The starting design is a 117-residue nanobody, modelled against a DUF1877 domain-containing protein from Streptomycetaceae. It lies along a target helix running through T150, R153, D154, R157, S158 and L161. Every effect described here comes from a computed structure and its predicted interface, and none has been confirmed by experiment.

Target sequence: MAVTQQFARVAPDHLECCRATALDSPDADPGWDPPVDDTLDTDWALGGLLRYCRARVPDPGLTALLERVIDGDPGGDIGFLDHPGFYDGIDGPPRILSPAAVSDICRALDRVDLDDVLSGLPADPAEAAVACGFGGFKGDVRAYPARHFTATRDFFRSAALLGICMLVWRD

Starting nanobody: QVQLQESGGGLVQPGGSLRLSCAASGSIFGIYSVGWYRQAPGKQREPVAISESNGRLLYAEPVKGRFTISRDNAQNKVYLQMNSLKPEDTAVYYCWLSLDYRGIQSWGQGTQVTVSS

In silico complex, binder last:
Amino acid sequence: MAVTQQFARVAPDHLECCRATALDSPDADPGWDPPVDDTLDTDWALGGLLRYCRARVPDPGLTALLERVIDGDPGGDIGFLDHPGFYDGIDGPPRILSPAAVSDICRALDRVDLDDVLSGLPADPAEAAVACGFGGFKGDVRAYPARHFTATRDFFRSAALLGICMLVWRD
Amino acid sequence: QVQLQESGGGLVQPGGSLRLSCAASGSIFGIYSVGWYRQAPGKQREPVAISESNGRLLYAEPVKGRFTISRDNAQNKVYLQMNSLKPEDTAVYYCWLSLDYRGIQSWGQGTQVTVSS
């Protein structure tokens, strides 16, 4: 199954509107319909970057940062989003990052020197693809995680500027 | 390697205006997010305004309606128009950009903005 990493930046008030909608609905549907510009799909790139970092980059802080970005934080009373109206249900329910967590993650992402991180990728493209777990990948193995890391960092930066939450899930 | 240089800071009275400019030194390719950060004395650096690569303009709540970010891709410049300035806007303002195809970002050296009577 081809699931990808999903993010949505969402104001706490809008999230509460979705909670109220779910409570009032006979099928508990939260009525989730965000603007496209407030969602981000990073495909498999962040998972690949994490796999590479675990194997080749001895930096537990970077590994922990990427894990938190991919998995989110526990809690947040968002069980109402565990519903077919939100996601396909393949890979666990959505998780959340509070505005404070988003701000902390944004600062940490801003300190990552991605060029330095990726300097350990094998020169051979096939070997580099294996290091990231991209079996059968036919694109640029360095550019792919770099583009999606940049998109993720910019998305978190905008969420931090707006002082809002981040929802994370796979779909 | 892209270097960024801010200009336009200075001392201004409350209610006044300043226009910050940021010039990039070298060729810039692809799609960028660009923006302005500020750091007040004793505080952490915080984002102020972002021009996202998709053209969306975002502002921090304390500056919304008073500050306007714009860019001139032909001249490789980014601007921040700051109106109705308040003493709490006093900070060093930093230009920032992100080059999406390499995961690389660049920061300027900063320009001081002081709002005081």
């Amino acid at each position: 199954m081809a699931v990808t990493q999903q993010f949505a930046r969402v104001a706490p008030d809008h999230l509460e509107c979705c909670r109220a909608t779910a409570l009032d609905s006979p099928d508990a549907d939260p009525g989730w319909d965000p603007p496209v510009d407030d969602t981000l799909d990073t495909d498999w790139a962040l998972g690949g970057l994490l796999r590479y970092c675990r194997a080749r980059v001895p930096d537990p802080g970077l590994t922990a940062l990427l894990e938190r970005v991919i998995d989110g934080d526990p809690g947040g009373d968002i069980g109402f989003l565990d519903h077919p109206g939100f996601y396909d249900g393949i890979d666990g329910p959505p998780r959340i990052l509070s505005p404070a967590a988003v701000s902390d993650i944004c600062r940490a992402l801003d300190r990552v020197d991605l060029d330095d991180v990726l300097s350990g990728l094998p020169a051979d493209p096939a070997e580099a693809a294996v290091a990231c777990g991209f079996g059968g990948f036919k694109g640029d193995v360095r550019a792919y995680p770099a583009r999606h890391f940049t998109a993720t960092r910019d998305f978190f930066r905008s969420a931090a500027l707006l002082g809002i939450c981040m929802l994370v899930w796979r779909d | 390697q892209v270097q960024l240089q801010e200009s336009g800071g200075g001392l201004v009275q409350p209610g006044g205006s300043l226009r910050l400019s940021c010039a990039a030194s070298g060729s810039i390719f692809g799609i960028y997010s660009v923006g302005w950060y500020r750091q007040a004395p004793g505080k952490q650096r915080e984002p102020v305004a972002i021009s996202e690569s998709n053209g969306r303009l975002l502002y921090a709540e304390p500056v919304k309606g008073r500050f306007t970010i714009s860019r001139d891709n032909a001249q490789n410049k980014v601007y921040l128009q700051m109106n109705s300035l308040k003493p709490e806007d006093t900070a060093v303002y930093y230009c920032w950009l992100s080059l999406d195809y390499r995961g690389i970002q660049s920061w300027g050296q900063g320009t001081q903005v002081t709002v005081s009577s």

Residues are numbered sequentially along each chain. The nanobody's framework does much of the contacting: Y37 hydrogen-bonds to target D110 and R157, Q44 to target R107, and P47 and A60 rest against target L161. In CDR1, S33 hydrogen-bonds to target D154. CDR2 adds packing from I50 and L58, with salt bridges from E52 to target R9 and from R56 to target D38. In CDR3, W96 lies against target R157 and R102 pairs with target D115. Each variant is built on the best design so far, the incumbent, and compared with it.

The first variant combines R56H in CDR2 with Y101W in CDR3, and it ranks far lower. No reliable pose emerges, so only the old contacts can guide us. Binder R56 sits near the like charge of target R9 but forms a salt bridge with D38, which a shorter, mostly neutral histidine would struggle to keep. Binder Y101 only grazes target A143, A146 and R147. Either edit could be responsible.

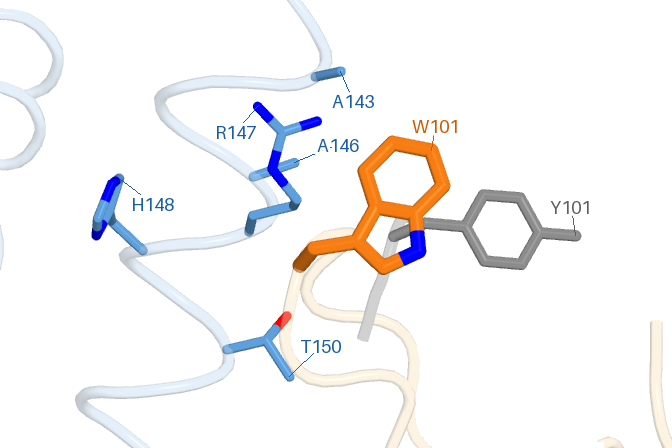
Y101W laid onto the earlier pose near target A143, A146 and R147, with the old side chain gray, the new one orange and target residues blue. In every panel, a dashed line is a polar contact in that particular model; a bond that most other predictions lack is treated as absent in the text.

G103L, in CDR3, is predicted to destabilize the complex severely. The glycine uses its backbone to hydrogen-bond with target T150 and R153, whereas the leucine variant cannot be placed with confidence. A backbone this close to the target probably has little room for a side chain, or needs a bend that glycine makes most easily.

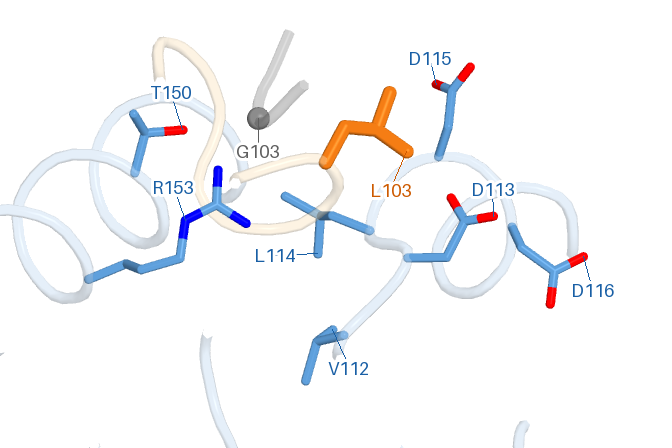
G103L laid onto the earlier pose, with target D113, L114, D115, T150 and R153.

L99T, also in CDR3, ranks higher and becomes the incumbent. Both leucine and threonine merely brush target T150, so the contacts do not explain the gain. A smaller, more polar residue may simply suit this part of the loop.

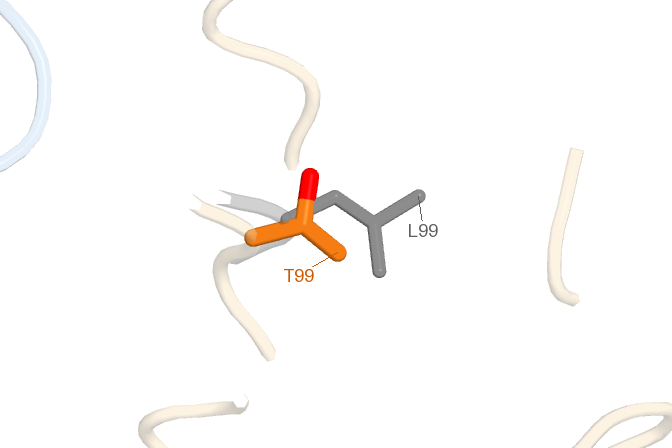
L99T, with no target residue close enough to be drawn.

With R56E, predicted affinity is much lower, and the nanobody has no dependable pose. Reversing the charge might seem to suit the nearby target R9, but it gives up the salt bridge to target D38 and would put an acid beside both D37 and D38. The likely lesson is that this acidic patch matters more to binder position 56 than the neighboring arginine does.

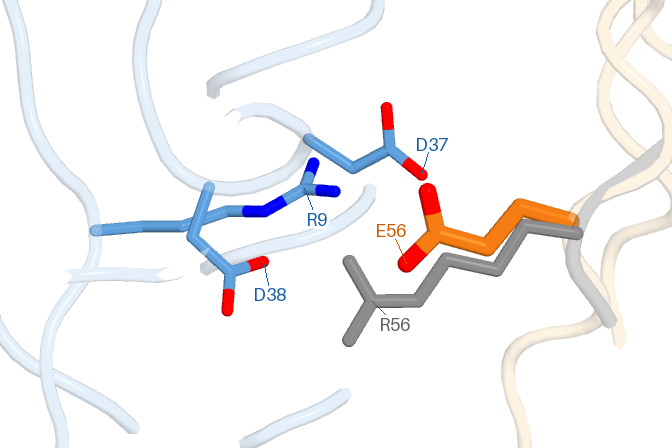
R56E laid onto the earlier pose, with target R9, D37 and D38.

The CDR2 pair N54L and L58F is strongly disfavored by the calculation. In the incumbent, N54 lightly touches target D37 and L58 packs against target S158 and L162. Leucine would be a poor partner for the aspartate, and phenylalanine changes the shape presented to the target, but without a trustworthy pose neither can be singled out.

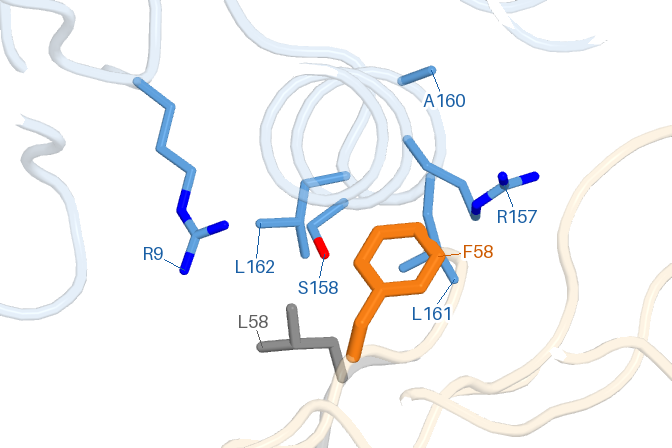
L58F laid onto the earlier pose, with target R9, S158, L161 and L162.

Y59I, one position further along CDR2, ranks lower. Tyrosine and isoleucine both just skim target L161 and L162, and binder A60 even regains its packing on L161. The contacts leave this loss unexplained, though the tyrosine may help support the nanobody's own structure.

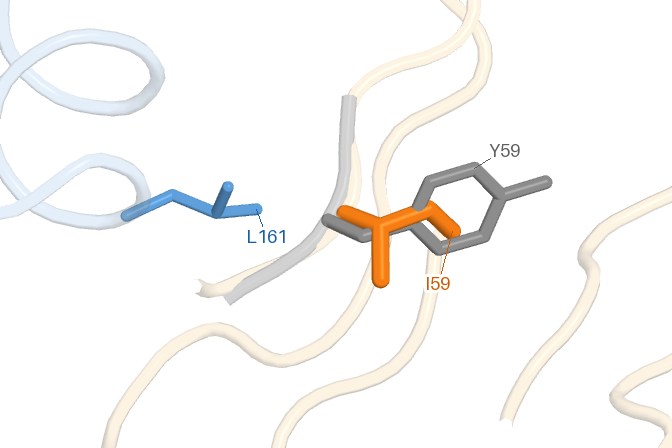
Y59I beside target L161.

Pairing L58F with D100P in CDR3 is predicted to be highly damaging, and the pose is again uncertain. Binder L58 packs against target S158 and L162, while D100 has only glancing contact with target A146, R147 and T150. Phenylalanine at 58 has now appeared in two poor variants, but never alone, and proline could disturb CDR3 by restricting its backbone.

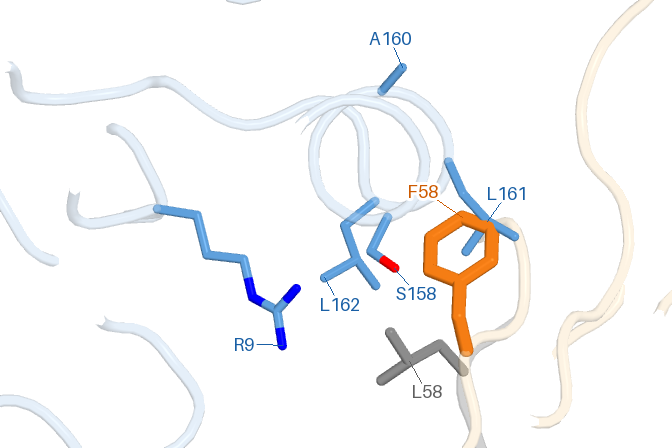
L58F laid onto the earlier pose, with target S158, A160, L161 and L162.

I104K and Q105V, neighbors in CDR3, are together predicted to stabilize the complex, and both are carried forward. Binder I104 scarcely reaches target R153, whereas the lysine packs against target D113, a plausible neighbor for a positive side chain. Valine at 105 keeps the packing on target R153 but gives up glutamine's hydrogen bonds to target R157 and the backbone of D110. Those bonds are evidently dispensable in this combination, although the gain cannot be divided between the edits.

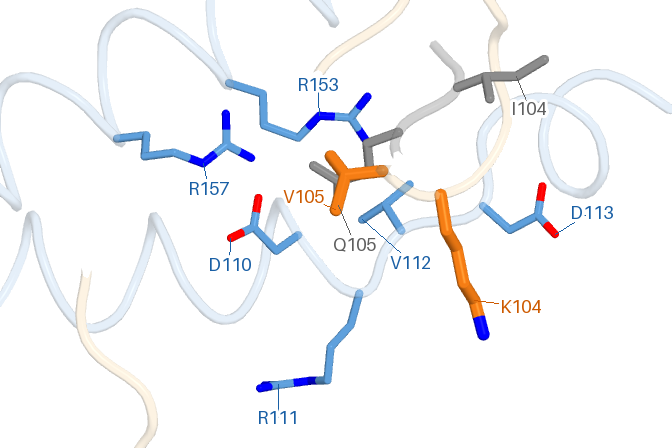
I104K and Q105V, with target D110, D113, R153 and R157.

Predicted affinity falls sharply with S33R in CDR1 and I50S in CDR2, and no convincing pose remains. Binder I50 packs on target R157 and L161, a contact that a small, polar serine would probably not maintain. Binder S33 by now only grazes target D154. Arginine could in principle pair with that aspartate, but it would also bring bulk and positive charge toward target R153 and R157.

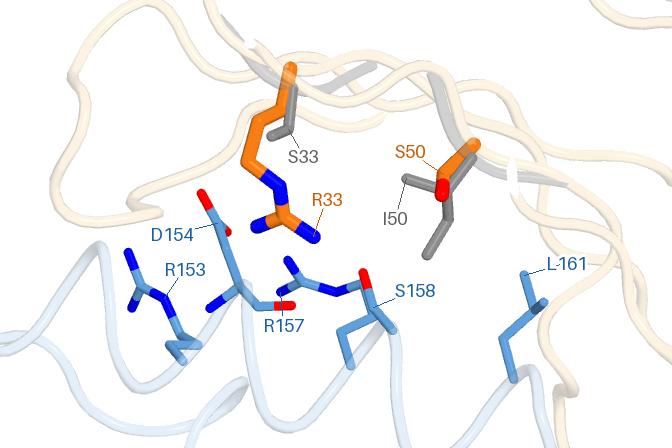
I50S and S33R laid onto the earlier pose, with target R153, D154, R157 and L161.

A broader variant makes I50Q, R56Q and L58N in CDR2 and S98I in CDR3, and it ranks far below the incumbent. Polar amides replace the residues that pack on target R157, S158, L161 and L162, and position 56 loses the charge that pairs with target D38. Isoleucine also cannot reproduce the hydrogen bond from serine's hydroxyl to target D154. With so much changed and the pose unresolved, no single cause can be identified.

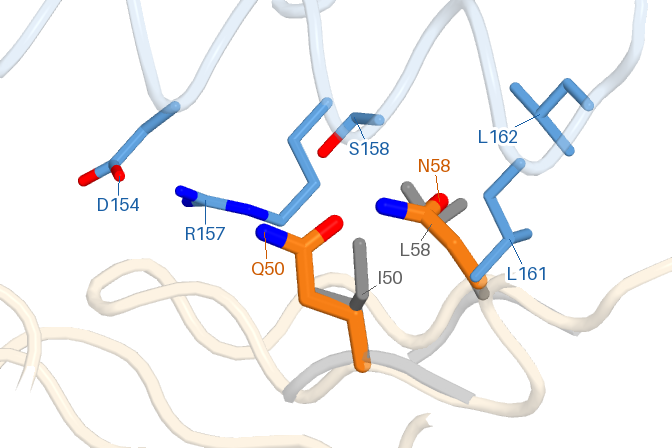
I50Q and L58N laid onto the earlier pose, with target R157, S158, L161 and L162.

Y101G is predicted to be advantageous and takes over as the incumbent. Neither residue holds a steady contact with the target in this comparison, so the benefit is presumably indirect. Removing the ring may let CDR3 settle into a better shape.

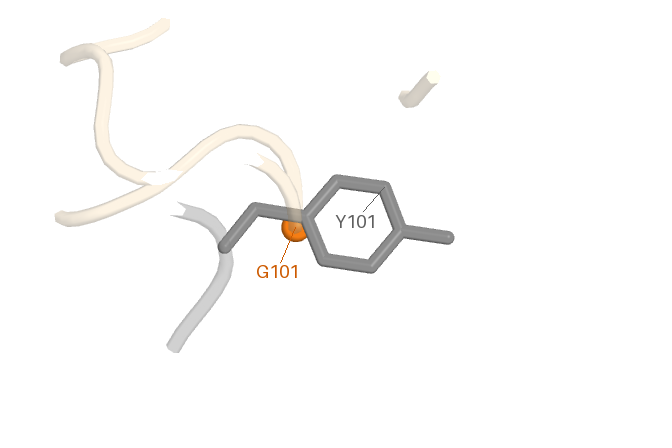
Y101G, with no target residue near enough to be shown.

The next variant combines V34T in CDR1, L57I and L58Y in CDR2, and T99G in CDR3. The calculation favors it, and all four edits are kept. Positions 34 and 57 make no lasting target contact before or after, and 99 still only brushes target T150 and R153. The clearest local change is at 58, where tyrosine retains leucine's packing on target S158 and also packs against and hydrogen-bonds to target R9. Its hydroxyl could be what distinguishes it from phenylalanine, though neither is tested alone.

Other contacts shift too. Binder S33 recovers its hydrogen bond to target D154, and R56 forms a salt bridge with target D37. Binder Q44 stops packing on target R107, while E52 loses its bonds to target R9 and S158 and ends up near the like charge of D154.

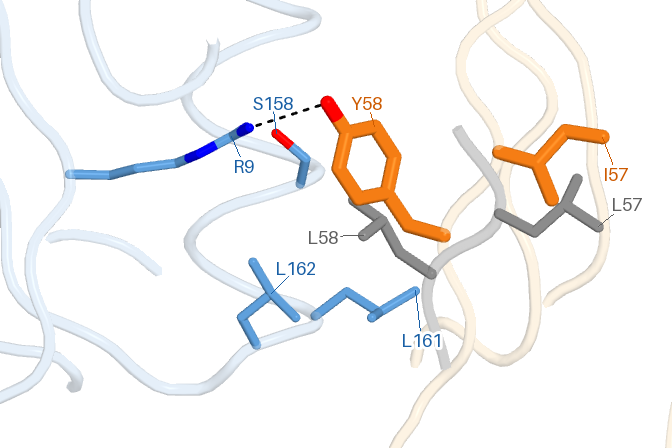
L58Y and L57I, with target R9, S158, L161 and L162.

D100G is predicted to destabilize the complex substantially. The contacts suggest the opposite: the aspartate hardly touches target R147 and T150, the glycine gains a backbone hydrogen bond to T150, and binder E52 is no longer close to target D154. One possible explanation is that consecutive glycines at 99, 100 and 101 leave CDR3 too flexible. Another is that the negative charge is useful near target R147.

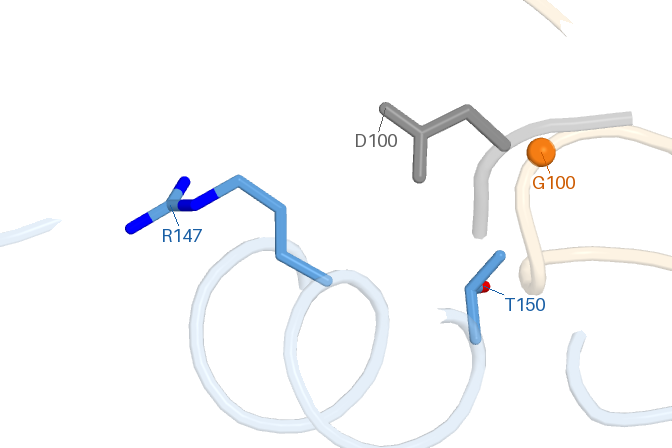
D100G, with target R147 and T150.

Y58R with G99N ranks much lower and yields no credible pose. Arginine removes the ring that packs on target R9 and S158, and would place a positive charge beside R9. Binder G99 makes only faint contact with target T150 and R153, so the change at 58 is easier to suspect, but the asparagine may contribute.

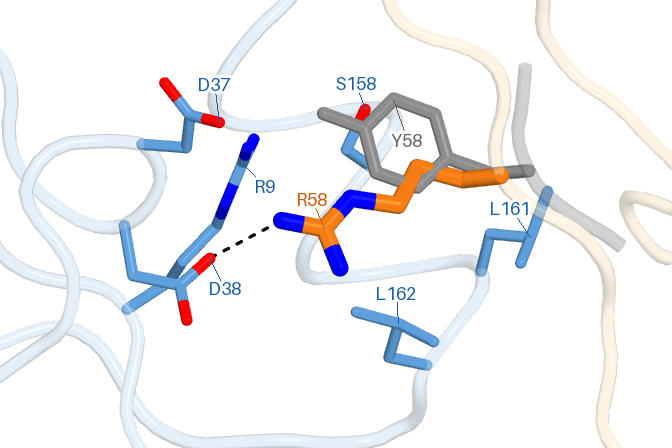
Y58R, with target R9, D37, D38, S158, L161 and L162.

G103S is disfavored by the calculation. In the incumbent, the glycine backbone hydrogen-bonds to the backbone of target L114 and to D115. Serine only skims target residues 112 to 115 and R153, and the salt bridge from binder R102 to target D115 disappears. Binder Y58 gains packing on target L162 and E52 escapes its like-charge contact, without making up the difference. Together with the leucine result, this suggests that even a small side chain disrupts the loop's close approach.

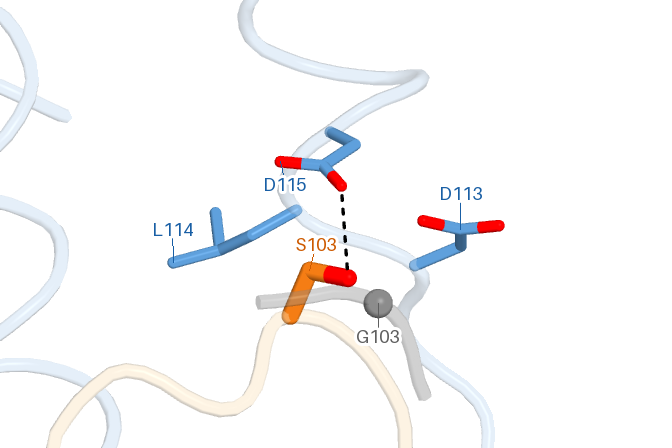
G103S, with target D113, L114 and D115.

The best design overall carries V34T, L57I, L58Y, L99G, Y101G, I104K and Q105V. It ranks far higher than the start, and its interface is predicted with confidence.

Final nanobody: QVQLQESGGGLVQPGGSLRLSCAASGSIFGIYSTGWYRQAPGKQREPVAISESNGRIYYAEPVKGRFTISRDNAQNKVYLQMNSLKPEDTAVYYCWLSGDGRGKVSWGQGTQVTVSS

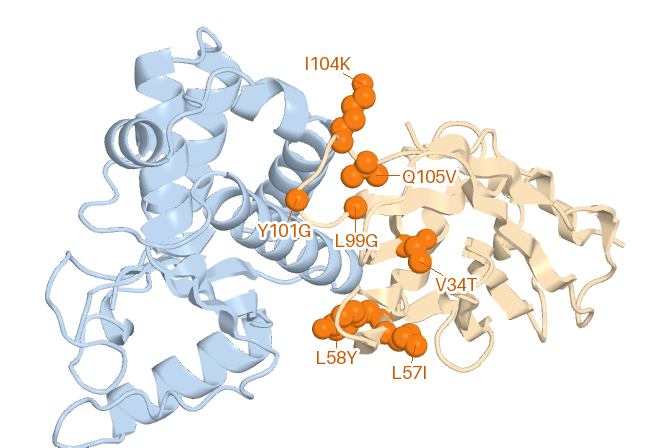
The whole final complex, with the target pale blue, the nanobody pale orange and side chains that differ from the start as orange spheres.

For this target, the predictions favor hydrophobic and aromatic side chains along its helix: binder Y37, I50 and W96 against R157, and P47, I50 and A60 against L161. Small hydroxyl residues at binder 33 and 98 supply hydrogen bonds to target D154 and R153, and Q44 supplies one to R107. Most of these positions are never varied alone, so their roles rest on the modelled structure. In CDR2, the favored choices are arginine at 56 for the target's acidic D37 and D38, and tyrosine at 58 for its R9 and S158.

In CDR3, the calculation favors close backbone contact, with G101 bonding to target T150 and G103 to target L114 and D115. Around them, binder R102 pairs with target D115, K104 lies against D113, and V105 packs on D110 and R153. The predictions argue against an acid at binder 56, a side chain at 103, isoleucine in place of Y59, and glycine at 100 when its neighbors are already glycines. Less certainly, they also discourage polar replacements for I50.